# Nanobody design against HndB

A methionine on a helix, with a leucine and a glutamate about a turn farther along, marked the site on the target, the bacterial NADP-reducing hydrogenase subunit HndB. All structures were computed, and every effect on binding was judged from a structure prediction model's rating of the interface rather than measured.

Target sequence: MGKITIEDLKKIKEKTAGIVSQREGKATVTIRVHMGECGIAAGSRDVMTALLEARAEAHRSDIMIVAAGCVEKCRNEPMITIEEKEKATVQYGNLNPEKARQIFTGHILDGRVQENFLMSGD

Starting nanobody: QVQLVESGGGSVQAGGSLRLSCAASGVTSGIIKMGWFRQAPGKQREFVAAIFIERGNIYYADSVKGRFTITRDNAKNTMYLQMDSLKPEDTAVYYCNAVAWPSPSSIGEYWGQGTQVTVSS

Computed backbone of the complex, before any changes:
Amino acid sequence: MGKITIEDLKKIKEKTAGIVSQREGKATVTIRVHMGECGIAAGSRDVMTALLEARAEAHRSDIMIVAAGCVEKCRNEPMITIEEKEKATVQYGNLNPEKARQIFTGHILDGRVQENFLMSGD
Amino acid sequence: QVQLVESGGGSVQAGGSLRLSCAASGVTSGIIKMGWFRQAPGKQREFVAAIFIERGNIYYADSVKGRFTITRDNAKNTMYLQMDSLKPEDTAVYYCNAVAWPSPSSIGEYWGQGTQVTVSS
Repeated sequence: MGKITIEDLKKIKEKTAGIVSQREGKATVTIRVHMGECGIAAGSRDVMTALLEARAEAHRSDIMIVAAGCVEKCRNEPMITIEEKEKATVQYGNLNPEKARQIFTGHILDGRVQENFLMSGD
Repeated sequence: QVQLVESGGGSVQAGGSLRLSCAASGVTSGIIKMGWFRQAPGKQREFVAAIFIERGNIYYADSVKGRFTITRDNAKNTMYLQMDSLKPEDTAVYYCNAVAWPSPSSIGEYWGQGTQVTVSS
């Protein structure tokens, strides 16, 4: 009987909606795709899929991609929030799959904030 | 609820071939991707291959490119992994994985129970 990786398997099976493959809870990068009703209408599900594809293409299964709730900024959706260990959180808005892929490559892989897609101001 | 059942594991000598199957049930639509991961004793689970359902894009880990082929039979809601030119390093429990929309605003990840693949020299 699988005696020995059972606890490791349980960690993997203790997933919440929106968590896809992670390294024992040691994720250093988390991408939150905002999935409120407005965001879904504007295309947030297509943005989620594009990010999952970009992650698979880059072989970066260490990056956590999750669904998150509405942040009351419907005019800026689709939106994502990127959280990196020991870095300021960054939010991008008015996205589509193409822009999401550019953000993945430029920000996540290459370390360069994609300023053209930033949500302006507070 | 999506349920995944793997089959086709077994023992082969190095250089041999195996074909894994993953049958999905409890699903009618909403699957984003299906794929395979594997875990050898004492190691972290690692990605092997995935197919994204809508566009048909396929991705492989570098360690298996050219040797493994993922295919899908939509009529049977079943995914396959053809594993050729097997090496002892491919020895692992292989897990079927799916990512799907359980609701409009959430994403779910689902795993099978695993099937053992053993490659001996």

Numbering ran sequentially along each chain, without an antibody scheme. Initially, the nanobody's CDR3 lay against that methionine, target Met48, while CDR1 met target Leu52 and CDR2 covered target Glu53 and its neighbours. Each round mutated the baseline, meaning the best design so far.

Round 1. The nanobody received glycine in place of Pro104, which grazed target Met35, Ile40 and Arg45, and aspartate in place of Glu109, which touched target Val20 and hydrogen-bonded to the Ser21 backbone. Predicted affinity was far lower. No reliable pose emerged; a looser loop or the shorter acid's reach could have been responsible.

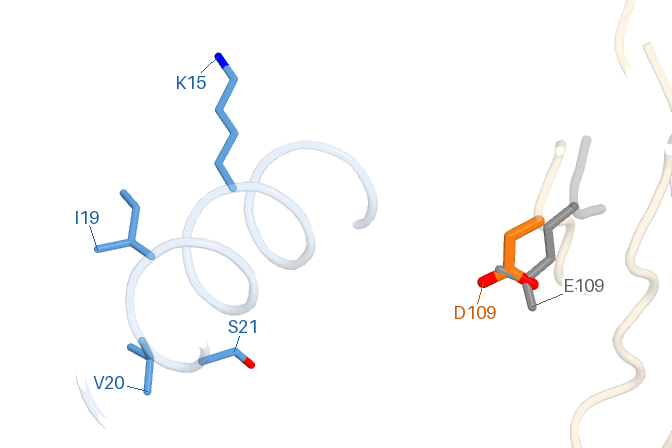
Aspartate in place of Glu109 near target Val20 and Ser21, with the old side chain gray, the new one orange and target residues blue. Dashes in these pictures mark polar contacts in a single prediction; the text goes by what most predictions agree on, which may be fewer bonds.

Round 2. Histidine went in place of Tyr59, which rested on target Ala56 and Glu57, and alanine in place of Val99, which met target Val20. The variant was far inferior by the score and could not be placed confidently. Either smaller side chain may have given up useful packing.

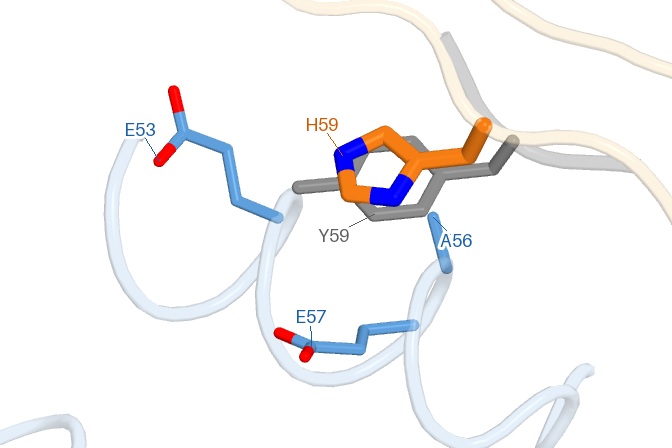
Histidine in place of Tyr59, beside target Glu53, Ala56 and Glu57.

Round 3. Leucine was tried in place of Ile32, a contact of target Leu52. Predicted affinity came out lower. Leucine kept that contact, and binder Asn57 gained a hydrogen bond to target Glu53, so the contacts did not explain the loss.

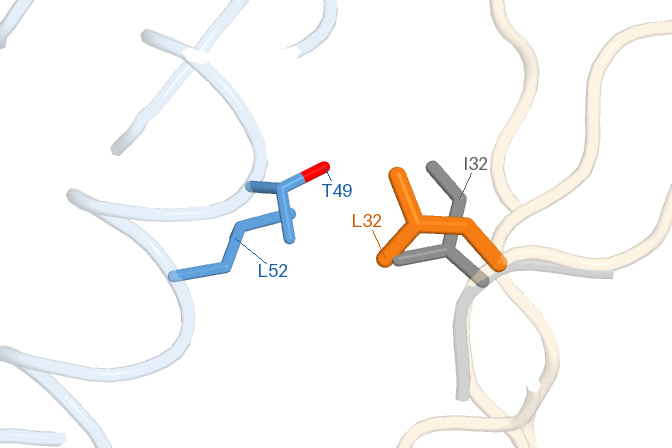
Leucine in place of Ile32, with target Thr49 and Leu52.

Round 4. The mutation was valine in place of Ile107, which lay against target Met48. Predicted affinity was about unchanged, and the baseline stayed. In a shifted pose, valine reached target Met48 and Ala67, suggesting that a smaller branched side chain sufficed.

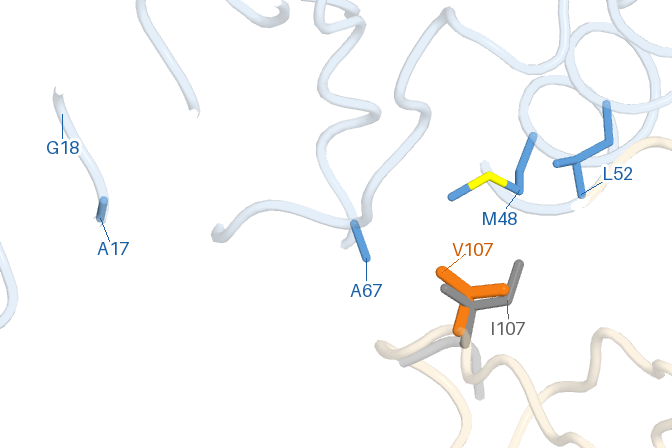
Valine in place of Ile107, near target Met48, Leu52 and Ala67.

Round 5. Leucine in place of Val99, a neighbour of target Val20, was paired with aspartate in place of Tyr110, which had no lasting target contact. By the score, the pair was greatly inferior. Its binding mode was uncertain; altered branching or the new charge may have disturbed CDR3.

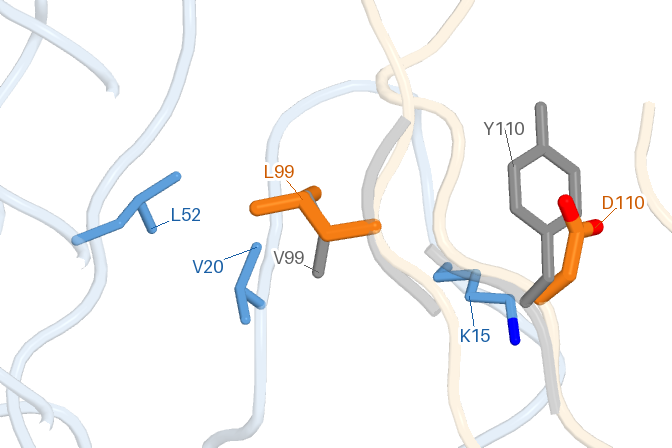
Leucine in place of Val99 and aspartate in place of Tyr110, overlaid on the earlier pose near target Lys15, Val20 and Leu52.

Round 6. Methionine was put in place of Ile107, next to target Met48. The result was inferior by the score. The Met48 contact survived a change of pose, and the backbones of binder Ser103 and Pro104 gained hydrogen bonds to target Arg45. Methionine's flexibility may have cost more than those bonds returned.

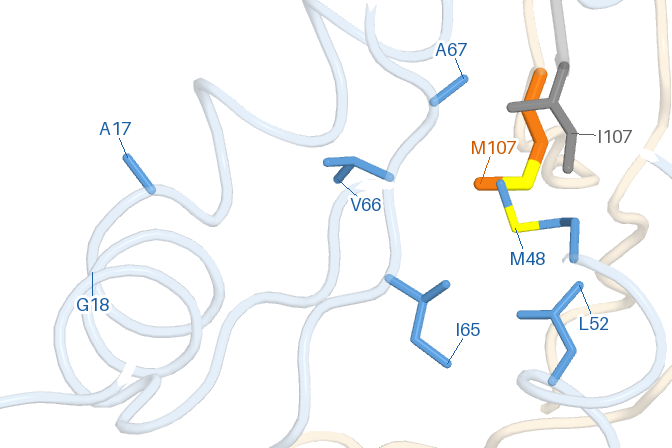
Methionine in place of Ile107, among target Met48, Leu52 and Ile65.

Round 7. Histidine in place of Ile107 altered the same contact with target Met48. Predicted affinity was much lower, and no dependable pose was found. A polar ring probably suited this greasy patch poorly.

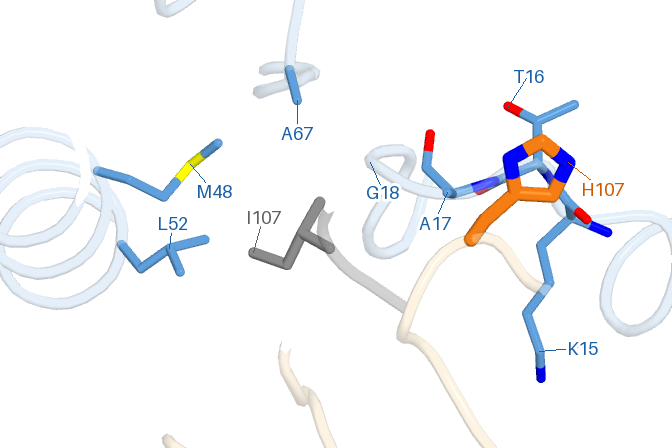
Histidine in place of Ile107, overlaid on the earlier pose near target Met48, Leu52 and Ala67.

Round 8. Lysine went in place of Pro102, which made no consistent target contact, and tyrosine in place of Ser105, which touched target Met35. Predicted affinity was higher, and both mutations entered the baseline. The pose moved: Tyr105 lay on target Gly36 and Ile40, while framework Phe37 and Phe47 met target Ser61 and His59, respectively. Lys102 found no steady partner. The aromatic ring plausibly added useful surface, though neither mutation was tested alone.

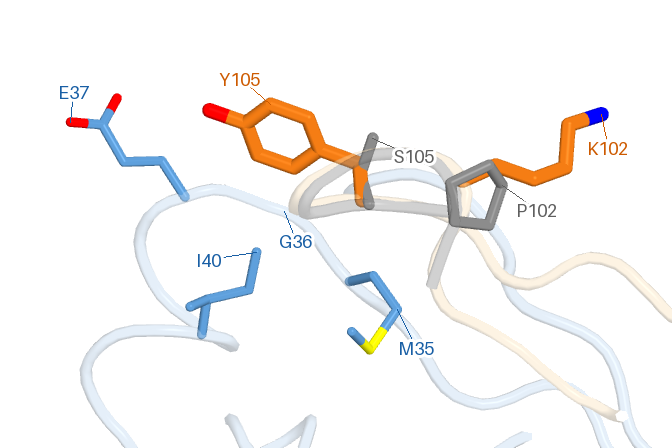
Tyrosine in place of Ser105 and lysine in place of Pro102, with target Met35, Gly36, Glu37 and Ile40.

Round 9. This round combined asparagine in place of Tyr59, which covered target Ala56 and Glu57, with tryptophan in place of Ser106, which brushed target Ala67. The combination proved far inferior by the score. It had no trustworthy pose, perhaps through lost aromatic packing or crowding by tryptophan.

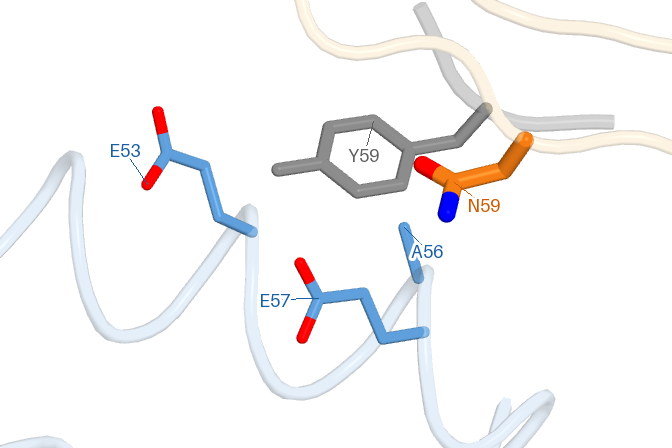
Asparagine in place of Tyr59, near target Glu53, Ala56 and Glu57.

Round 10. Threonine was introduced in place of Pro104, lightly touching target Met35, Ile40 and Arg45, and lysine in place of Ile107, against target Met48. Much lower predicted affinity followed. The complex was left unresolved, possibly because a charge faced nonpolar surface or the loop lost proline's stiffness.

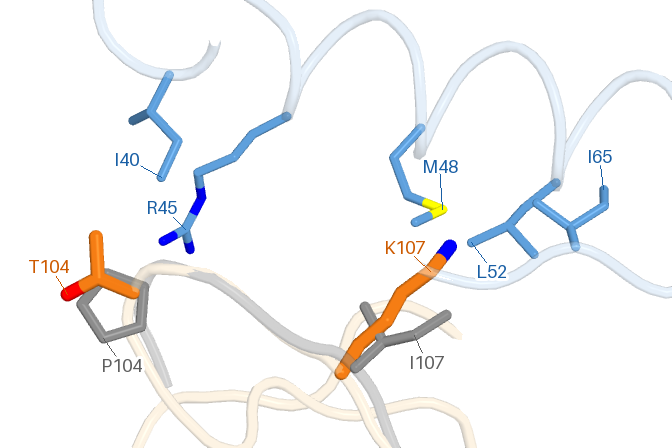
Lysine in place of Ile107 and threonine in place of Pro104, overlaid on the earlier pose near target Ile40, Arg45 and Met48.

Round 11. The variant carried glutamate in place of Trp101, which spanned target Met35, Arg45 and Met48, and phenylalanine in place of Ile107, also on Met48. It was greatly inferior by the score, with no credible placement. Losing the broad indole was a likely cause, although phenylalanine's bulk could also have mattered.

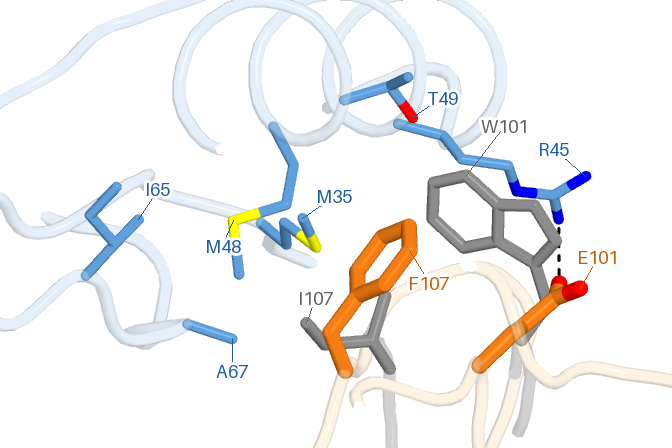
Phenylalanine in place of Ile107 and glutamate in place of Trp101, with target Met35, Arg45 and Met48.

Round 12. Leucine in place of Ile32, still touching target Leu52, was tried on the newer baseline. Predicted affinity was again lower. The pose shifted, leucine moved to target Thr49, and binder Tyr105 gained packing and a hydrogen bond with target Glu37. The repeated loss suggested that isoleucine's shape fitted position 32 better.

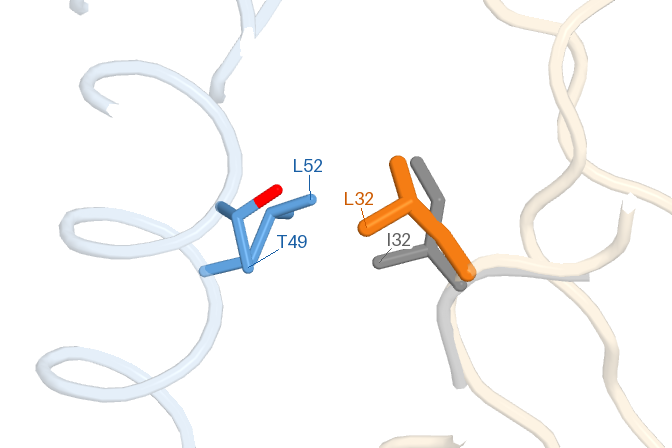
Leucine in place of Ile32, beside target Thr49 and Leu52.

Round 13. Isoleucine went in place of Val99, which by now only grazed target Leu52. This design was superior by the score and became the baseline. In an adjusted pose, Ile99 settled against Leu52 and binder Tyr105 reached target Glu37. The extra carbon probably closed a gap while preserving valine's branching.

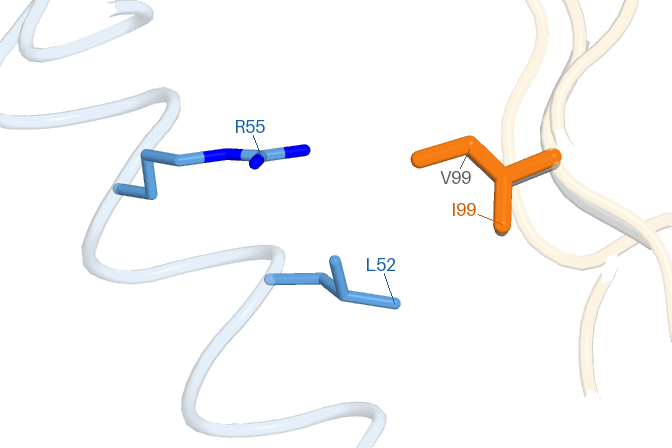
Isoleucine in place of Val99, with target Leu52 and Arg55.

Round 14. Threonine was tested in place of Phe52, whose ring lay across target Leu52, Glu53 and Ala56. Predicted affinity was far lower. No convincing pose remained, presumably because threonine could not cover that stretch of helix.

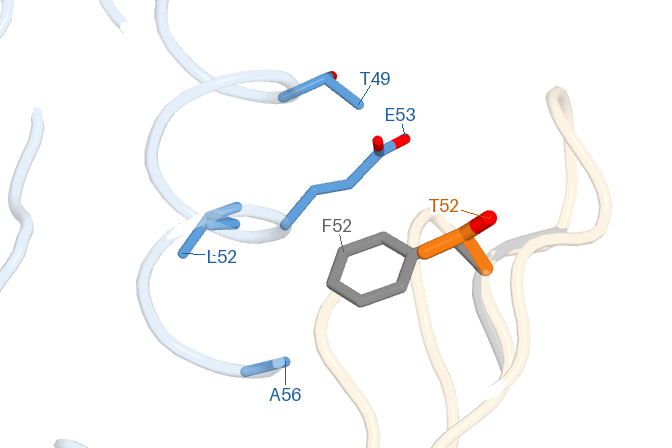
Threonine in place of Phe52, overlaid on the earlier pose near target Leu52, Glu53 and Ala56.

Round 15. Tyrosine in place of Phe52 added a hydroxyl to the ring facing target Leu52, Glu53 and Ala56. By the score it was far inferior, and its position on the target was uncertain. The hydroxyl may have lacked room or a hydrogen-bonding partner.

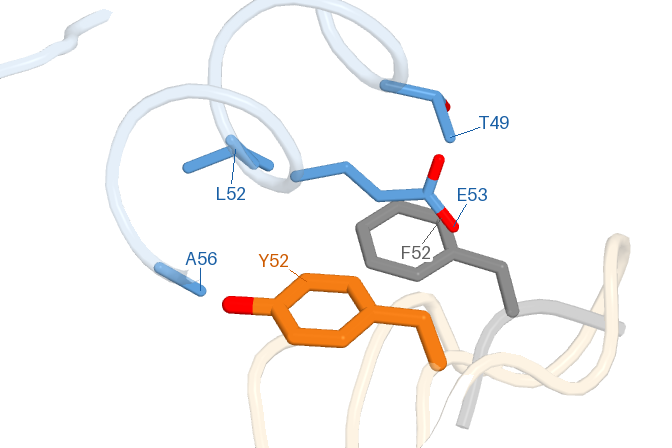
Tyrosine in place of Phe52, beside target Leu52, Glu53 and Ala56.

Round 16. Aspartate in place of Ser103, which skimmed target Arg45, accompanied leucine in place of Ile107, on target Met48. The pair had lower predicted affinity. Leucine held Met48 as the pose changed, but aspartate formed no lasting contact, even with the arginine. Either the unpaired charge or leucine's different branching could have contributed.

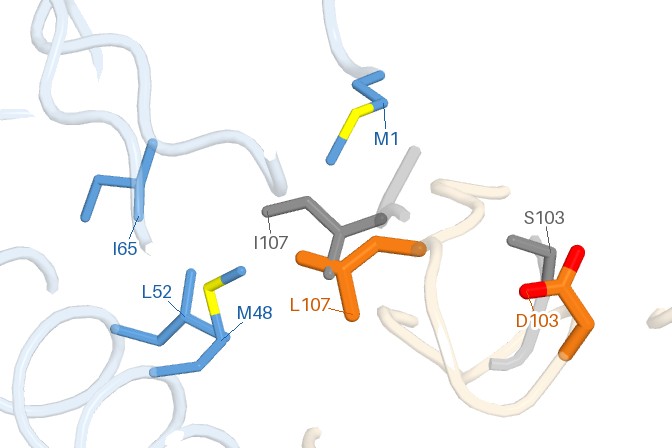
Leucine in place of Ile107 and aspartate in place of Ser103, with target Met48, Leu52 and Ile65.

Round 17. Serine was put in place of Lys33, which had no persistent target contact. Predicted affinity was higher, and the mutation joined the baseline. Serine had no such contact either, but framework Arg45 met target Ile19, binder Asn57 leaned on target Glu53, and binder Tyr59 hydrogen-bonded to that glutamate. The benefit seemed indirect, perhaps from giving neighbouring side chains room to settle.

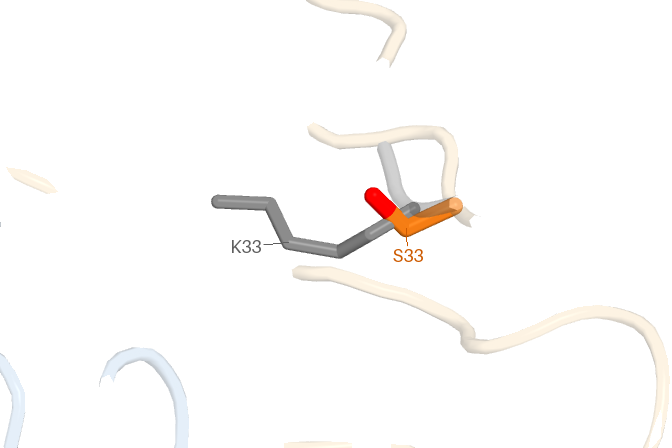
Serine in place of Lys33, with no target residue near enough to be drawn.

Round 18. Valine was revisited in place of Ile107, which now touched target Met48 and Leu52. The two designs were roughly level by the score, so isoleucine stayed. Valine kept only Met48, suggesting that this position's contact with Leu52 was dispensable.

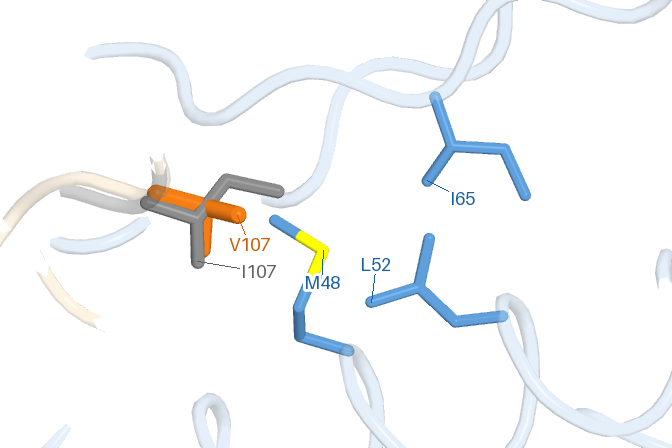
Valine in place of Ile107, near target Met48, Leu52 and Ile65.

The best design came from round 17 and carried Ser33, Ile99, Lys102 and Tyr105. Its interface was confidently modelled, and its predicted affinity was far higher than the starting nanobody's.

Final nanobody: QVQLVESGGGSVQAGGSLRLSCAASGVTSGIISMGWFRQAPGKQREFVAAIFIERGNIYYADSVKGRFTITRDNAKNTMYLQMDSLKPEDTAVYYCNAIAWKSPYSIGEYWGQGTQVTVSS

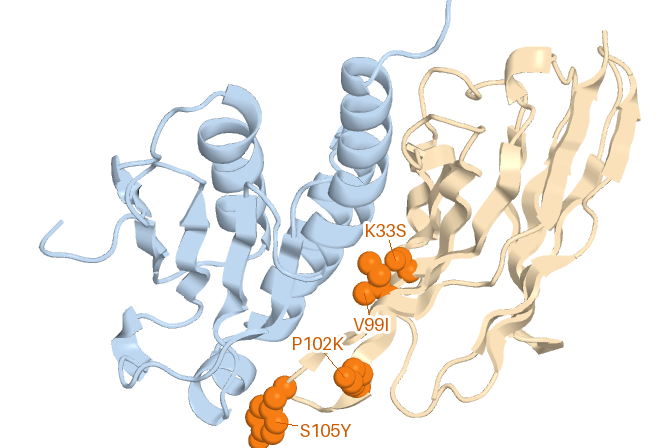
The final complex, with the target pale blue, the binder pale orange and side chains that differ from the start as orange spheres.

The predictions favored closely fitted nonpolar side chains around target Met48 and Leu52. Binder Ile32, Phe52, Ile99 and Ile107 surrounded the leucine, while binder Trp101 and Ile107 covered the methionine. Among the residues tried, the binder did best with phenylalanine at 52, isoleucine at 32 and 99, and a beta-branched isoleucine or valine at 107. Small serine was preferred to lysine at 33, and Tyr105, introduced together with Lys102, extended the interface over target Met35, Gly36, Glu37 and Ile40.

Polar contacts ringed this core in the favored model. Target Glu53 took a salt bridge from binder Arg55 and hydrogen bonds from binder Asn57 and Tyr59, and target Arg23 paired with binder Glu109.

The predictions disfavored threonine or tyrosine at binder position 52, leucine at 32, and methionine or histidine at 107. They also argued for keeping binder Tyr59, Trp101, Pro104 and Glu109, though less firmly, since each was changed only alongside another mutation.